Student: The target is a phage tail assembly chaperone from Thalassolituus: MSEETGKKIGLTIGEDELRFNVSLSAYNNCLNSMTESNKVAPSFNFAIATVHPEDKEKLMVWLDQGLATDIAGHLMTEFRPKVQITVKA

The starting binder is an antibody Fv, numbered sequentially along each chain: VH: EVQLLESGGGLVQPGGSLRLSCAASGFIDSFAFMAWVRQAPGKGLEWVSRIYSSDGSTHYADSVKGRFTISRDNSKNTLYLQMNSLRAEDTAVYYCAGQRDDDDDDYSYGSYGYFDHWGQGTLVTVSS VL: DIQMTQSPSSLSASVGDRVTITCRASQSIYNLLAWYQQKPGKAPKLLIYKATSLQTGVPSRFSGSGSGTEFSLTISGLQPDDFATYYCQQSRLHLWTFGQGTKVEIK

Modelled complex:
């Protein structure tokens, strides 16, 4: 990863291409802020914090349609490393 | 701590040009974005222009689009505003401002868009 | 463009008073709102970001509330240092705008 310590993630939402840069701190902040009764606000903040500035207006159109949790979910899934974790007997 | 200092203001005739500079005492690329905000005498604040560190992209208020150009030189830690075709309504104190990306609250590329650092301003007067 | 309307445009208050300044956006800006304090001859100073988050070093008597289109800045227990002009600012779109300002004066 670059010195900015983020993972670049692209999402296609409808016909829009949006660029995000997700750091471990942004991922952890989102995860730590989520509760059973409070998911939309952390998801919204995470999407805003990580979106490329030129794509922000496109993002806001989709956030207006209630996609905050969907977008955050995809970003968090793509951020996680694809590595096996096994228990040693 | 980074300090911002504007220079290059002065008196200019309508239709004239002027270039403002903003020197940073630290690394200018530690800002998520930098911007110019102006304030006409006795009036409120007006955002003028912004440049993002992530890709150098720029945005302008409609009142200055096509006449003003924001730019920066990271090697000189300096932000610029080239002002062309100046009008009387451009008379204002021009502030250099920005958002630092070292906030521990979020990993920020400046998408929240607030100004936590400000210079002291430089006066531009456009009159005959 | 998103227009930001502050009210009142000015108010007079005494030390110790509780004052509330409001800011209305012409369309939803979610929590993308900041509050600034400016004293005569000085640069603005950030007080509140993300509508409700207190900037480091700002006294706790300042608080922000609201979301969507209606926002408030409250000063609980007004101090002599708080007589200034206050601005709200939205950042939802590429074109950022400030409110017209609210001047808080000594009664």
């Amino acid at each position: 990863m670059s010195e900015e310590t983020g993972k670049k993630i692209g999402l296609t939402i409808g016909e829009d291409e949006l660029r995000f840069n997700v750091s471990l701190s942004a991922y952890n902040n989102c995860l730590n802020s989520m509760t059973e009764s409070n998911k939309v606000a952390p998801s919204f903040n995470f999407a805003i914090a990580t979106v490329h500035p030129e794509d922000k207006e496109k993002l806001m159109v989709w956030l207006d349609q209630g996609l905050a949790t969907d977008i955050a979910g995809h970003l968090m899934t793509e951020f996680r490393p694809k590595v096996q974790i096994t228990v040693k007997a | 701590e980074v300090q911002l200092l504007e220079s290059g203001g002065g008196l200019v005739q309508p239709g004239g040009s002027l270039r403002l500079s903003c020197a940073a005492s630290g690394f200018i690329d530690s800002f998520a974005f930098m911007a110019w905000v102006r304030q006409a005498p006795g009036k409120g604040l007006e955002w003028v222009s912004r440049i993002y560190s992530s890709d150098g992209s720029t945005h302008y208020a409609d009142s200055v689009k096509g006449r003003f150009t924001i730019s920066r030189d990271n090697s000189k830690n300096t932000l610029y505003l080239q002002m062309n075709s100046l009008r009387a309504e451009d008379t204002a104190v021009y502030y250099c401002a920005g958002q630092r990306d070292d906030d521990d609250d979020d990993y920020s590329y400046g998408s929240y868009g607030y100004f936590d650092h400000w210079g002291q301003g430089t006066l531009v007067t456009v009159s005959s | 463009d998103i227009q930001m309307t502050q009210s009142p445009s000015s108010l007079s208050a005494s030390v110790g008073d509780r004052v509330t300044i409001t800011c209305r956006a012409s369309q939803s800006i979610y929590n993308l709102l900041a509050w600034y304090q400016q004293k005569p001859g000085k640069a603005p100073k950030l007080l509140i970001y993300k509508a409700t988050s207190l900037q480091t070093g700002v006294p706790s008597r300042f608080s922000g509330s609201g979301s969507g289109t209606e926002f408030s800045l409250t000063i609980s227990g007004l101090q002599p240092d708080d007589f200034a002009t206050y601005y709200c600012q939205q950042s939802r779109l590429h074109l950022w705008t400030f409110g017209q300002g609210t001047k808080v004066e000594i009664k």

Where do they meet?

Tutor: On a mostly helical patch of the target. Heavy-chain CDR-H2 meets target H52, P53 and E54, while CDR-H3 lies across N45, I48 and A49. The light chain reaches target F44, E57, M60 and D64. Every structure and binding outcome here is computed, not measured.

Student: Will heavy-chain Y52R let the binder engage the target more strongly?

Tutor: No, far less strongly, by prediction. This CDR-H2 tyrosine rests against target P53, a common pairing of rings. A flexible, charged arginine may lose that fit, but the candidate cannot be placed reliably. The starting design remains the incumbent.

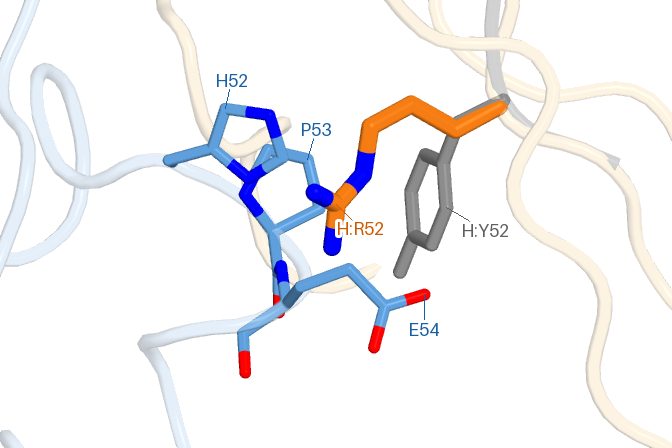
Heavy-chain Y52R laid onto the earlier pose, with the old side chain gray, the new one orange, and target H52, P53 and E54 blue. Dashes in these pictures mark polar contacts in a single prediction; the text counts only contacts that most of the models share.

Student: How would you characterise heavy-chain Y109M?

Tutor: Favourable: predicted binding improves. The CDR-H3 tyrosine touches target N21 and P53; methionine keeps both and adds H52. Its pliable, nonpolar chain may follow this surface better than a rigid ring. This candidate becomes the incumbent.

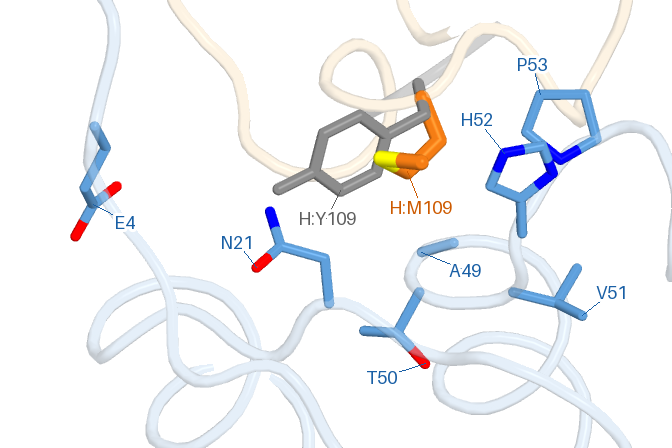
Heavy-chain Y109M with target N21, H52, P53 and their neighbours.

Student: Briefly, heavy-chain S108W and binding?

Tutor: The mutation is predicted to impair it. Serine in CDR-H3 only grazes target A49, whereas tryptophan spreads over R19, F20, N21, V51, H52 and P53. However, heavy-chain M109 loses target P53, suggesting that the big ring competes with its neighbour. Serine stays.

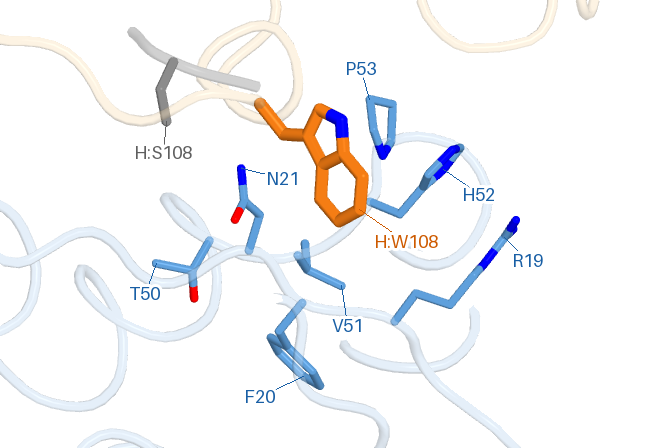
Heavy-chain S108W with target R19 to N21 and T50 to P53.

Student: Is light-chain Y30H a better binder, a worse one, or equivalent?

Tutor: Equivalent, as modelled. The CDR-L1 tyrosine lies against target F44 and M60 and hydrogen-bonds to D64. Histidine keeps only F44, so a flat ring there may be enough. The incumbent stands.

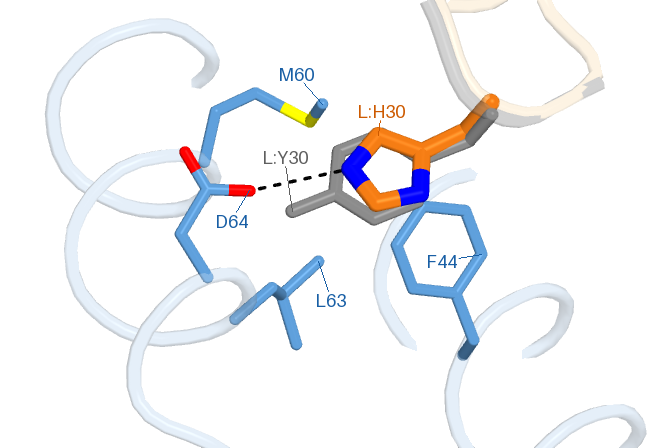
Light-chain Y30H beside target F44, M60, L63 and D64.

Student: Tell me if light-chain Y30F compromises binding.

Tutor: No, predicted binding is intact, though no better. Phenylalanine touches target F44, M60 and D64 but has no hydroxyl for the hydrogen bond, which therefore looks dispensable. The incumbent keeps tyrosine.

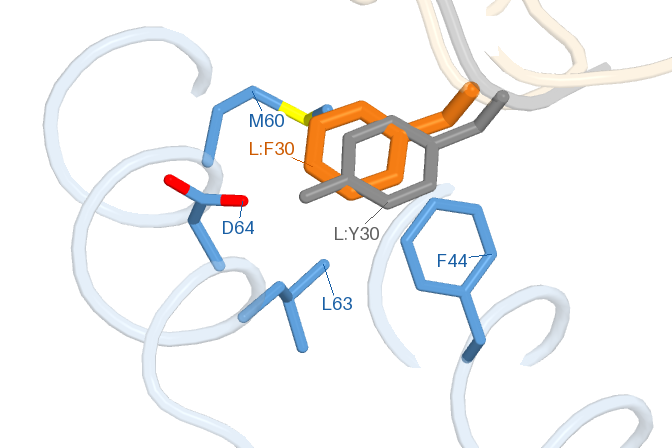
Light-chain Y30F beside target F44, M60, L63 and D64.

Student: Rank heavy-chain S108L against the incumbent: which binds more strongly?

Tutor: Neither; the predictions look equivalent. Serine's faint contact with target A49 gives way to a faint one with S23. Leucine apparently buries too little of its hydrophobic surface to help, and is not kept.

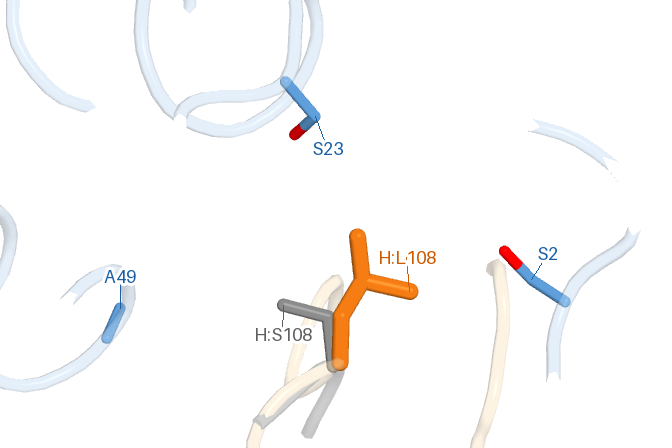
Heavy-chain S108L with target S2, S23 and A49.

Student: Will light-chain Y30L make the binder hold on more strongly?

Tutor: No, it is expected to hold far less strongly. The complex is too uncertain to show what replaces tyrosine's contacts with target F44, M60 and D64. Leucine is hydrophobic but branched, so flatness may matter more than greasiness here. Tyrosine stays.

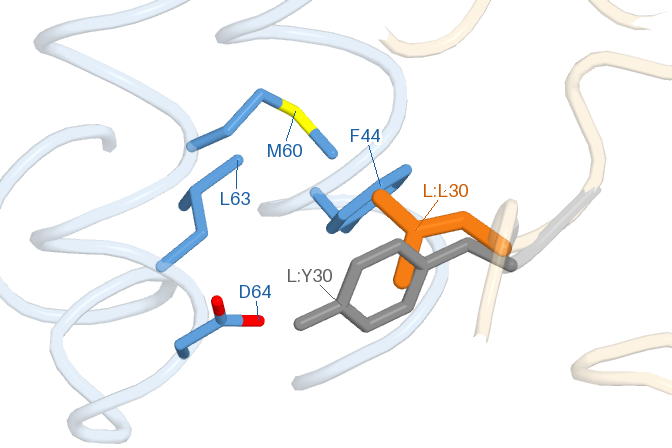
Light-chain Y30L laid onto the earlier pose, near target F44, M60, L63 and D64.

Student: Characterise the effect of light-chain Y30K.

Tutor: Very unfavourable: computed binding suffers badly, and the mutation is dropped. Lysine could in principle pair with target D64, but no dependable arrangement emerges. A positive charge seems a poor substitute for a ring against target F44.

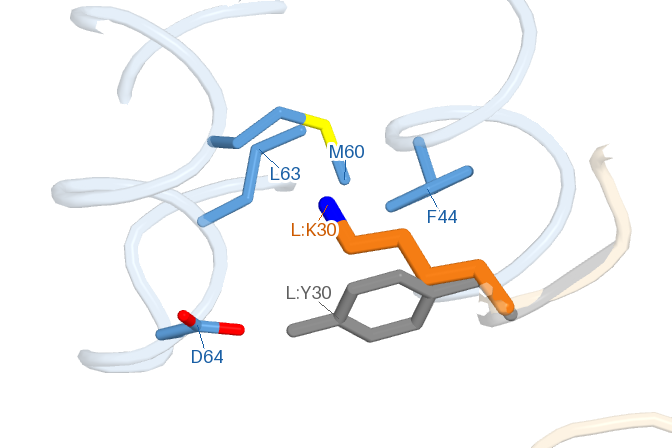
Light-chain Y30K laid onto the earlier pose, near target F44, M60, L63 and D64.

Student: In short, what does heavy-chain S30T do to binding?

Tutor: It has no appreciable predicted effect. Both serine and threonine at this CDR-H1 position touch target M1, at the very start of that chain. The extra methyl finds no new partner, and the incumbent is unchanged.

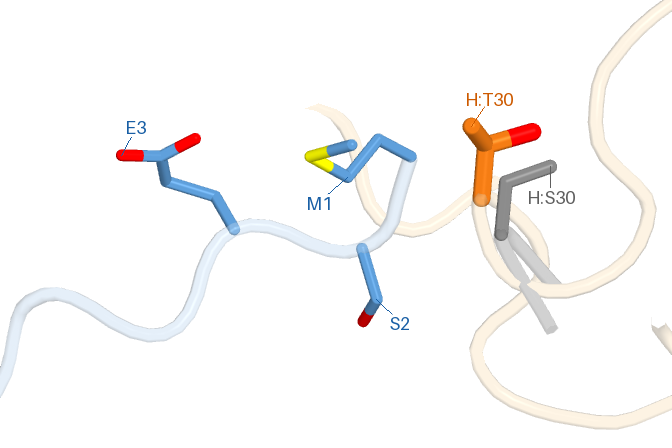
Heavy-chain S30T with target M1, S2 and E3.

Student: Evaluate heavy-chain D101L: better, worse or equivalent?

Tutor: Equivalent, in the prediction. The CDR-H3 aspartate only brushes target M1 and S2, and leucine makes no lasting contact. The position is probably too peripheral for the lost charge to matter. Aspartate stays.

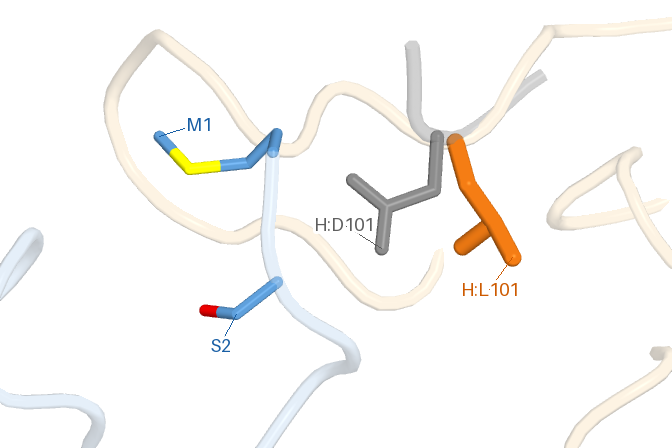
Heavy-chain D101L with target M1 and S2.

Student: Does heavy-chain S111F compromise binding?

Tutor: Yes, predicted binding is severely compromised. This CDR-H3 serine nestles against target I48, hydrogen-bonds to the backbone of V51, and uses its own backbone to bond to K56. Phenylalanine lacks the hydroxyl and is probably too bulky, although its modelled placement is too doubtful to confirm that. Serine is retained.

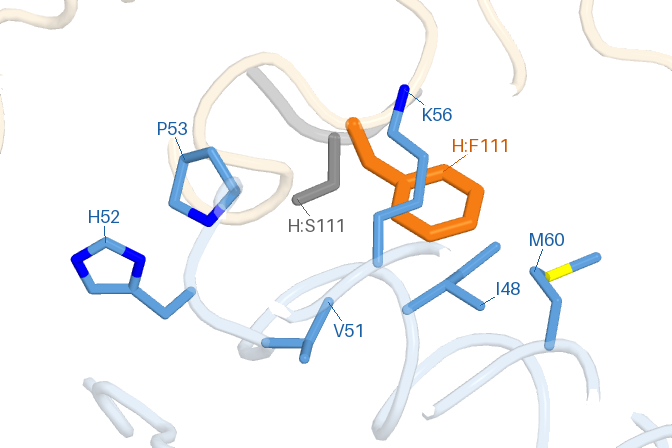
Heavy-chain S111F with target I48, V51, K56 and nearby residues.

Student: Which binds more strongly, light-chain L93T or the incumbent?

Tutor: The candidate appears stronger in the prediction, and becomes the incumbent. Leucine in CDR-L3 leans on target E57, while threonine scarcely reaches it. A smaller, polar residue may be more comfortable beside that acid, but the contacts alone do not explain the gain.

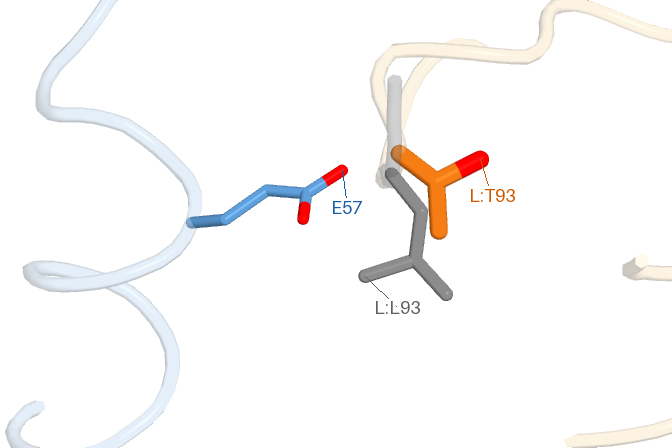
Light-chain L93T beside target E57.

Student: Will heavy-chain S108G let the binder engage more strongly?

Tutor: No, about as strongly, as computed. Glycine gives up the slight touch on target A49, which heavy-chain D106 and Y107 now contact. Heavy-chain S111 gains a hydrogen bond to the target's I48 backbone, but heavy-chain M109 loses target P53. These shifts may cancel, and the incumbent stands.

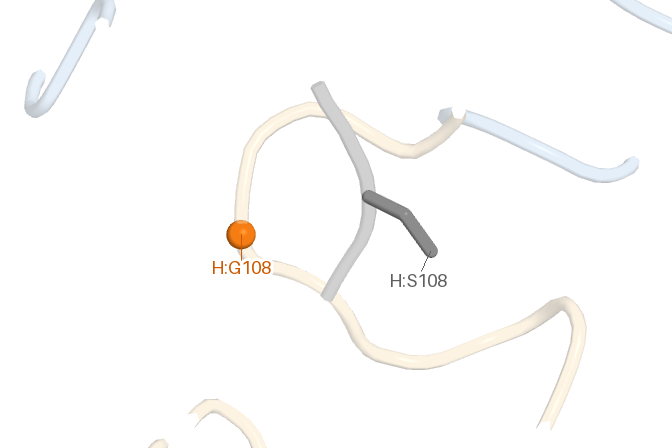
Heavy-chain S108G, with the old binder laid onto the new pose and no target residue close enough to draw.

Student: Characterise heavy-chain S108K.

Tutor: Neutral: predicted binding is essentially unaltered. Where serine skims target A49, lysine finds no consistent partner, so its charge presumably stays in solvent. The mutation is not carried forward.

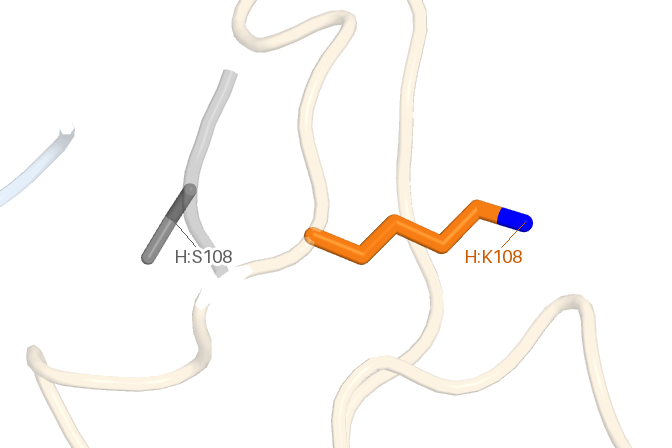
Heavy-chain S108K, with the old binder laid onto the new pose and no target residue within drawing range.

Student: Briefly, heavy-chain S30D and binding?

Tutor: No real effect is predicted. In the current incumbent this serine has no persistent contact with the target, and neither does aspartate. The added charge seems to have nothing to act on, and serine stays.

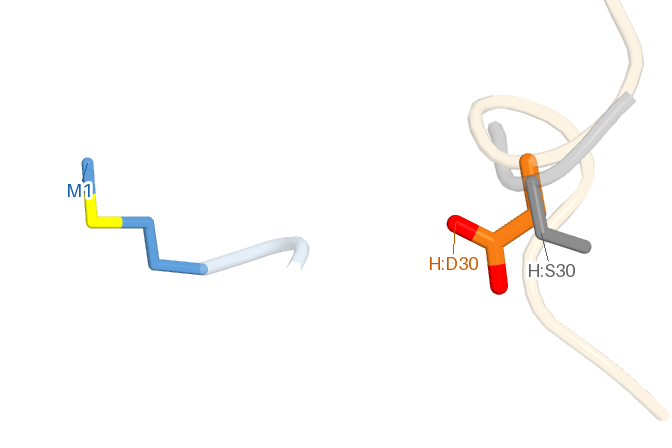
Heavy-chain S30D with target M1.

Student: Evaluate light-chain Y30M: better, worse or equivalent?

Tutor: A far worse binder, by prediction. Methionine touches target F44, M60, L63 and D64, without tyrosine's hydrogen bond. Light-chain N31 and L32 pick up target F44 and I48 respectively, while heavy-chain D55 loses target H52. Those contacts do not readily explain so large a drop. Since phenylalanine also lacks the hydrogen bond, the missing ring is the likelier cause. The incumbent stays.

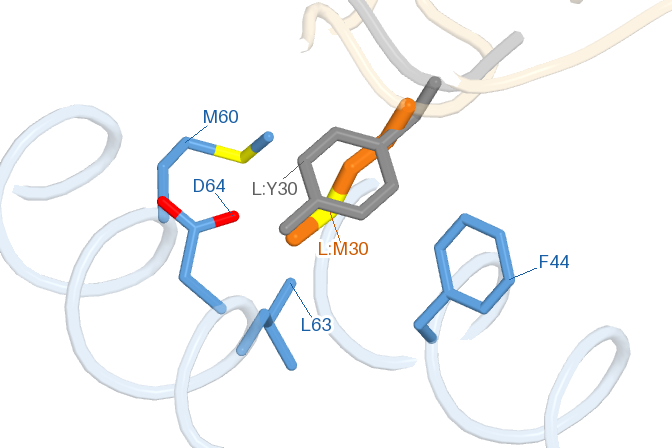
Light-chain Y30M beside target F44, M60, L63 and D64.

Student: Tell me if heavy-chain Y112W compromises binding.

Tutor: It doesn't; it strengthens predicted binding, and the candidate becomes the incumbent. The CDR-H3 tyrosine hydrogen-bonds to target N45, at both side chain and backbone, and touches I48 and A49. Tryptophan gives up those bonds and A49, lying against N45 and I48. Its broader face may cover the helix well enough to outweigh the losses.

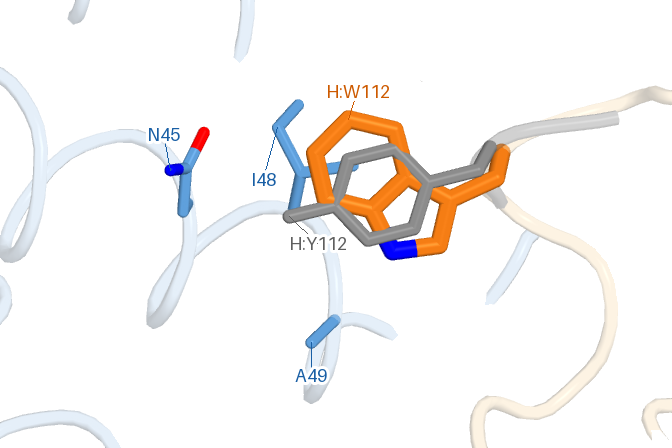
Heavy-chain Y112W with target N45, I48 and A49.

Student: Rank light-chain R92K against the incumbent.

Tutor: The incumbent is predicted to bind far more strongly, and is kept. At this CDR-L3 position, both residues rest on target M60 and form a salt bridge with D64. Elsewhere, heavy-chain M109 loses target H52. Arginine's flat guanidinium group may offer better geometry, but the contacts leave the size of the loss unexplained.

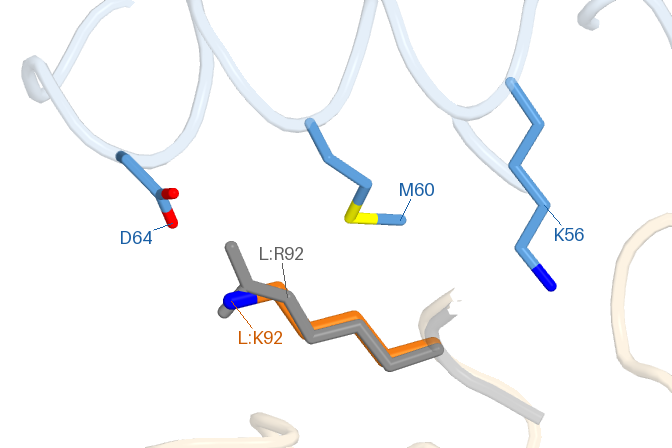
Light-chain R92K with target K56, M60 and D64.

Student: Which design is best overall?

Tutor: The one carrying heavy-chain Y109M and Y112W with light-chain L93T. It is predicted to bind far better than the start, with a confidently modelled interface. Its sequence is: VH: EVQLLESGGGLVQPGGSLRLSCAASGFIDSFAFMAWVRQAPGKGLEWVSRIYSSDGSTHYADSVKGRFTISRDNSKNTLYLQMNSLRAEDTAVYYCAGQRDDDDDDYSMGSWGYFDHWGQGTLVTVSS VL: DIQMTQSPSSLSASVGDRVTITCRASQSIYNLLAWYQQKPGKAPKLLIYKATSLQTGVPSRFSGSGSGTEFSLTISGLQPDDFATYYCQQSRTHLWTFGQGTKVEIK

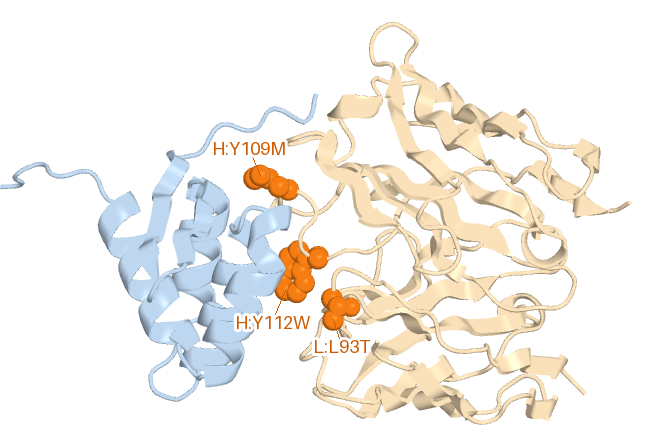
The final complex, with the target pale blue, the binder pale orange, and side chains that differ from the start as orange spheres.

Student: So what does this target want from a binder?

Tutor: In the heavy chain, the predictions favour tyrosine at 52 against target P53, flexible methionine at 109 across target N21, H52 and P53, small polar serine at 111 by the target's V51 backbone, and broad tryptophan at 112 on target N45 and I48.

In the light chain, they favour an aromatic ring at 30 against target F44, arginine at 92 by target M60 and D64, and threonine over leucine at 93 beside target E57.

They argue against leucine, lysine or methionine at light-chain 30, lysine at light-chain 92, arginine at heavy-chain 52, and bulky rings at heavy-chain 108 or 111. The other mutations at heavy-chain 30, 101 and 108 make little difference. Side-chain shape at the central positions appears to count for more than simply touching more of the target.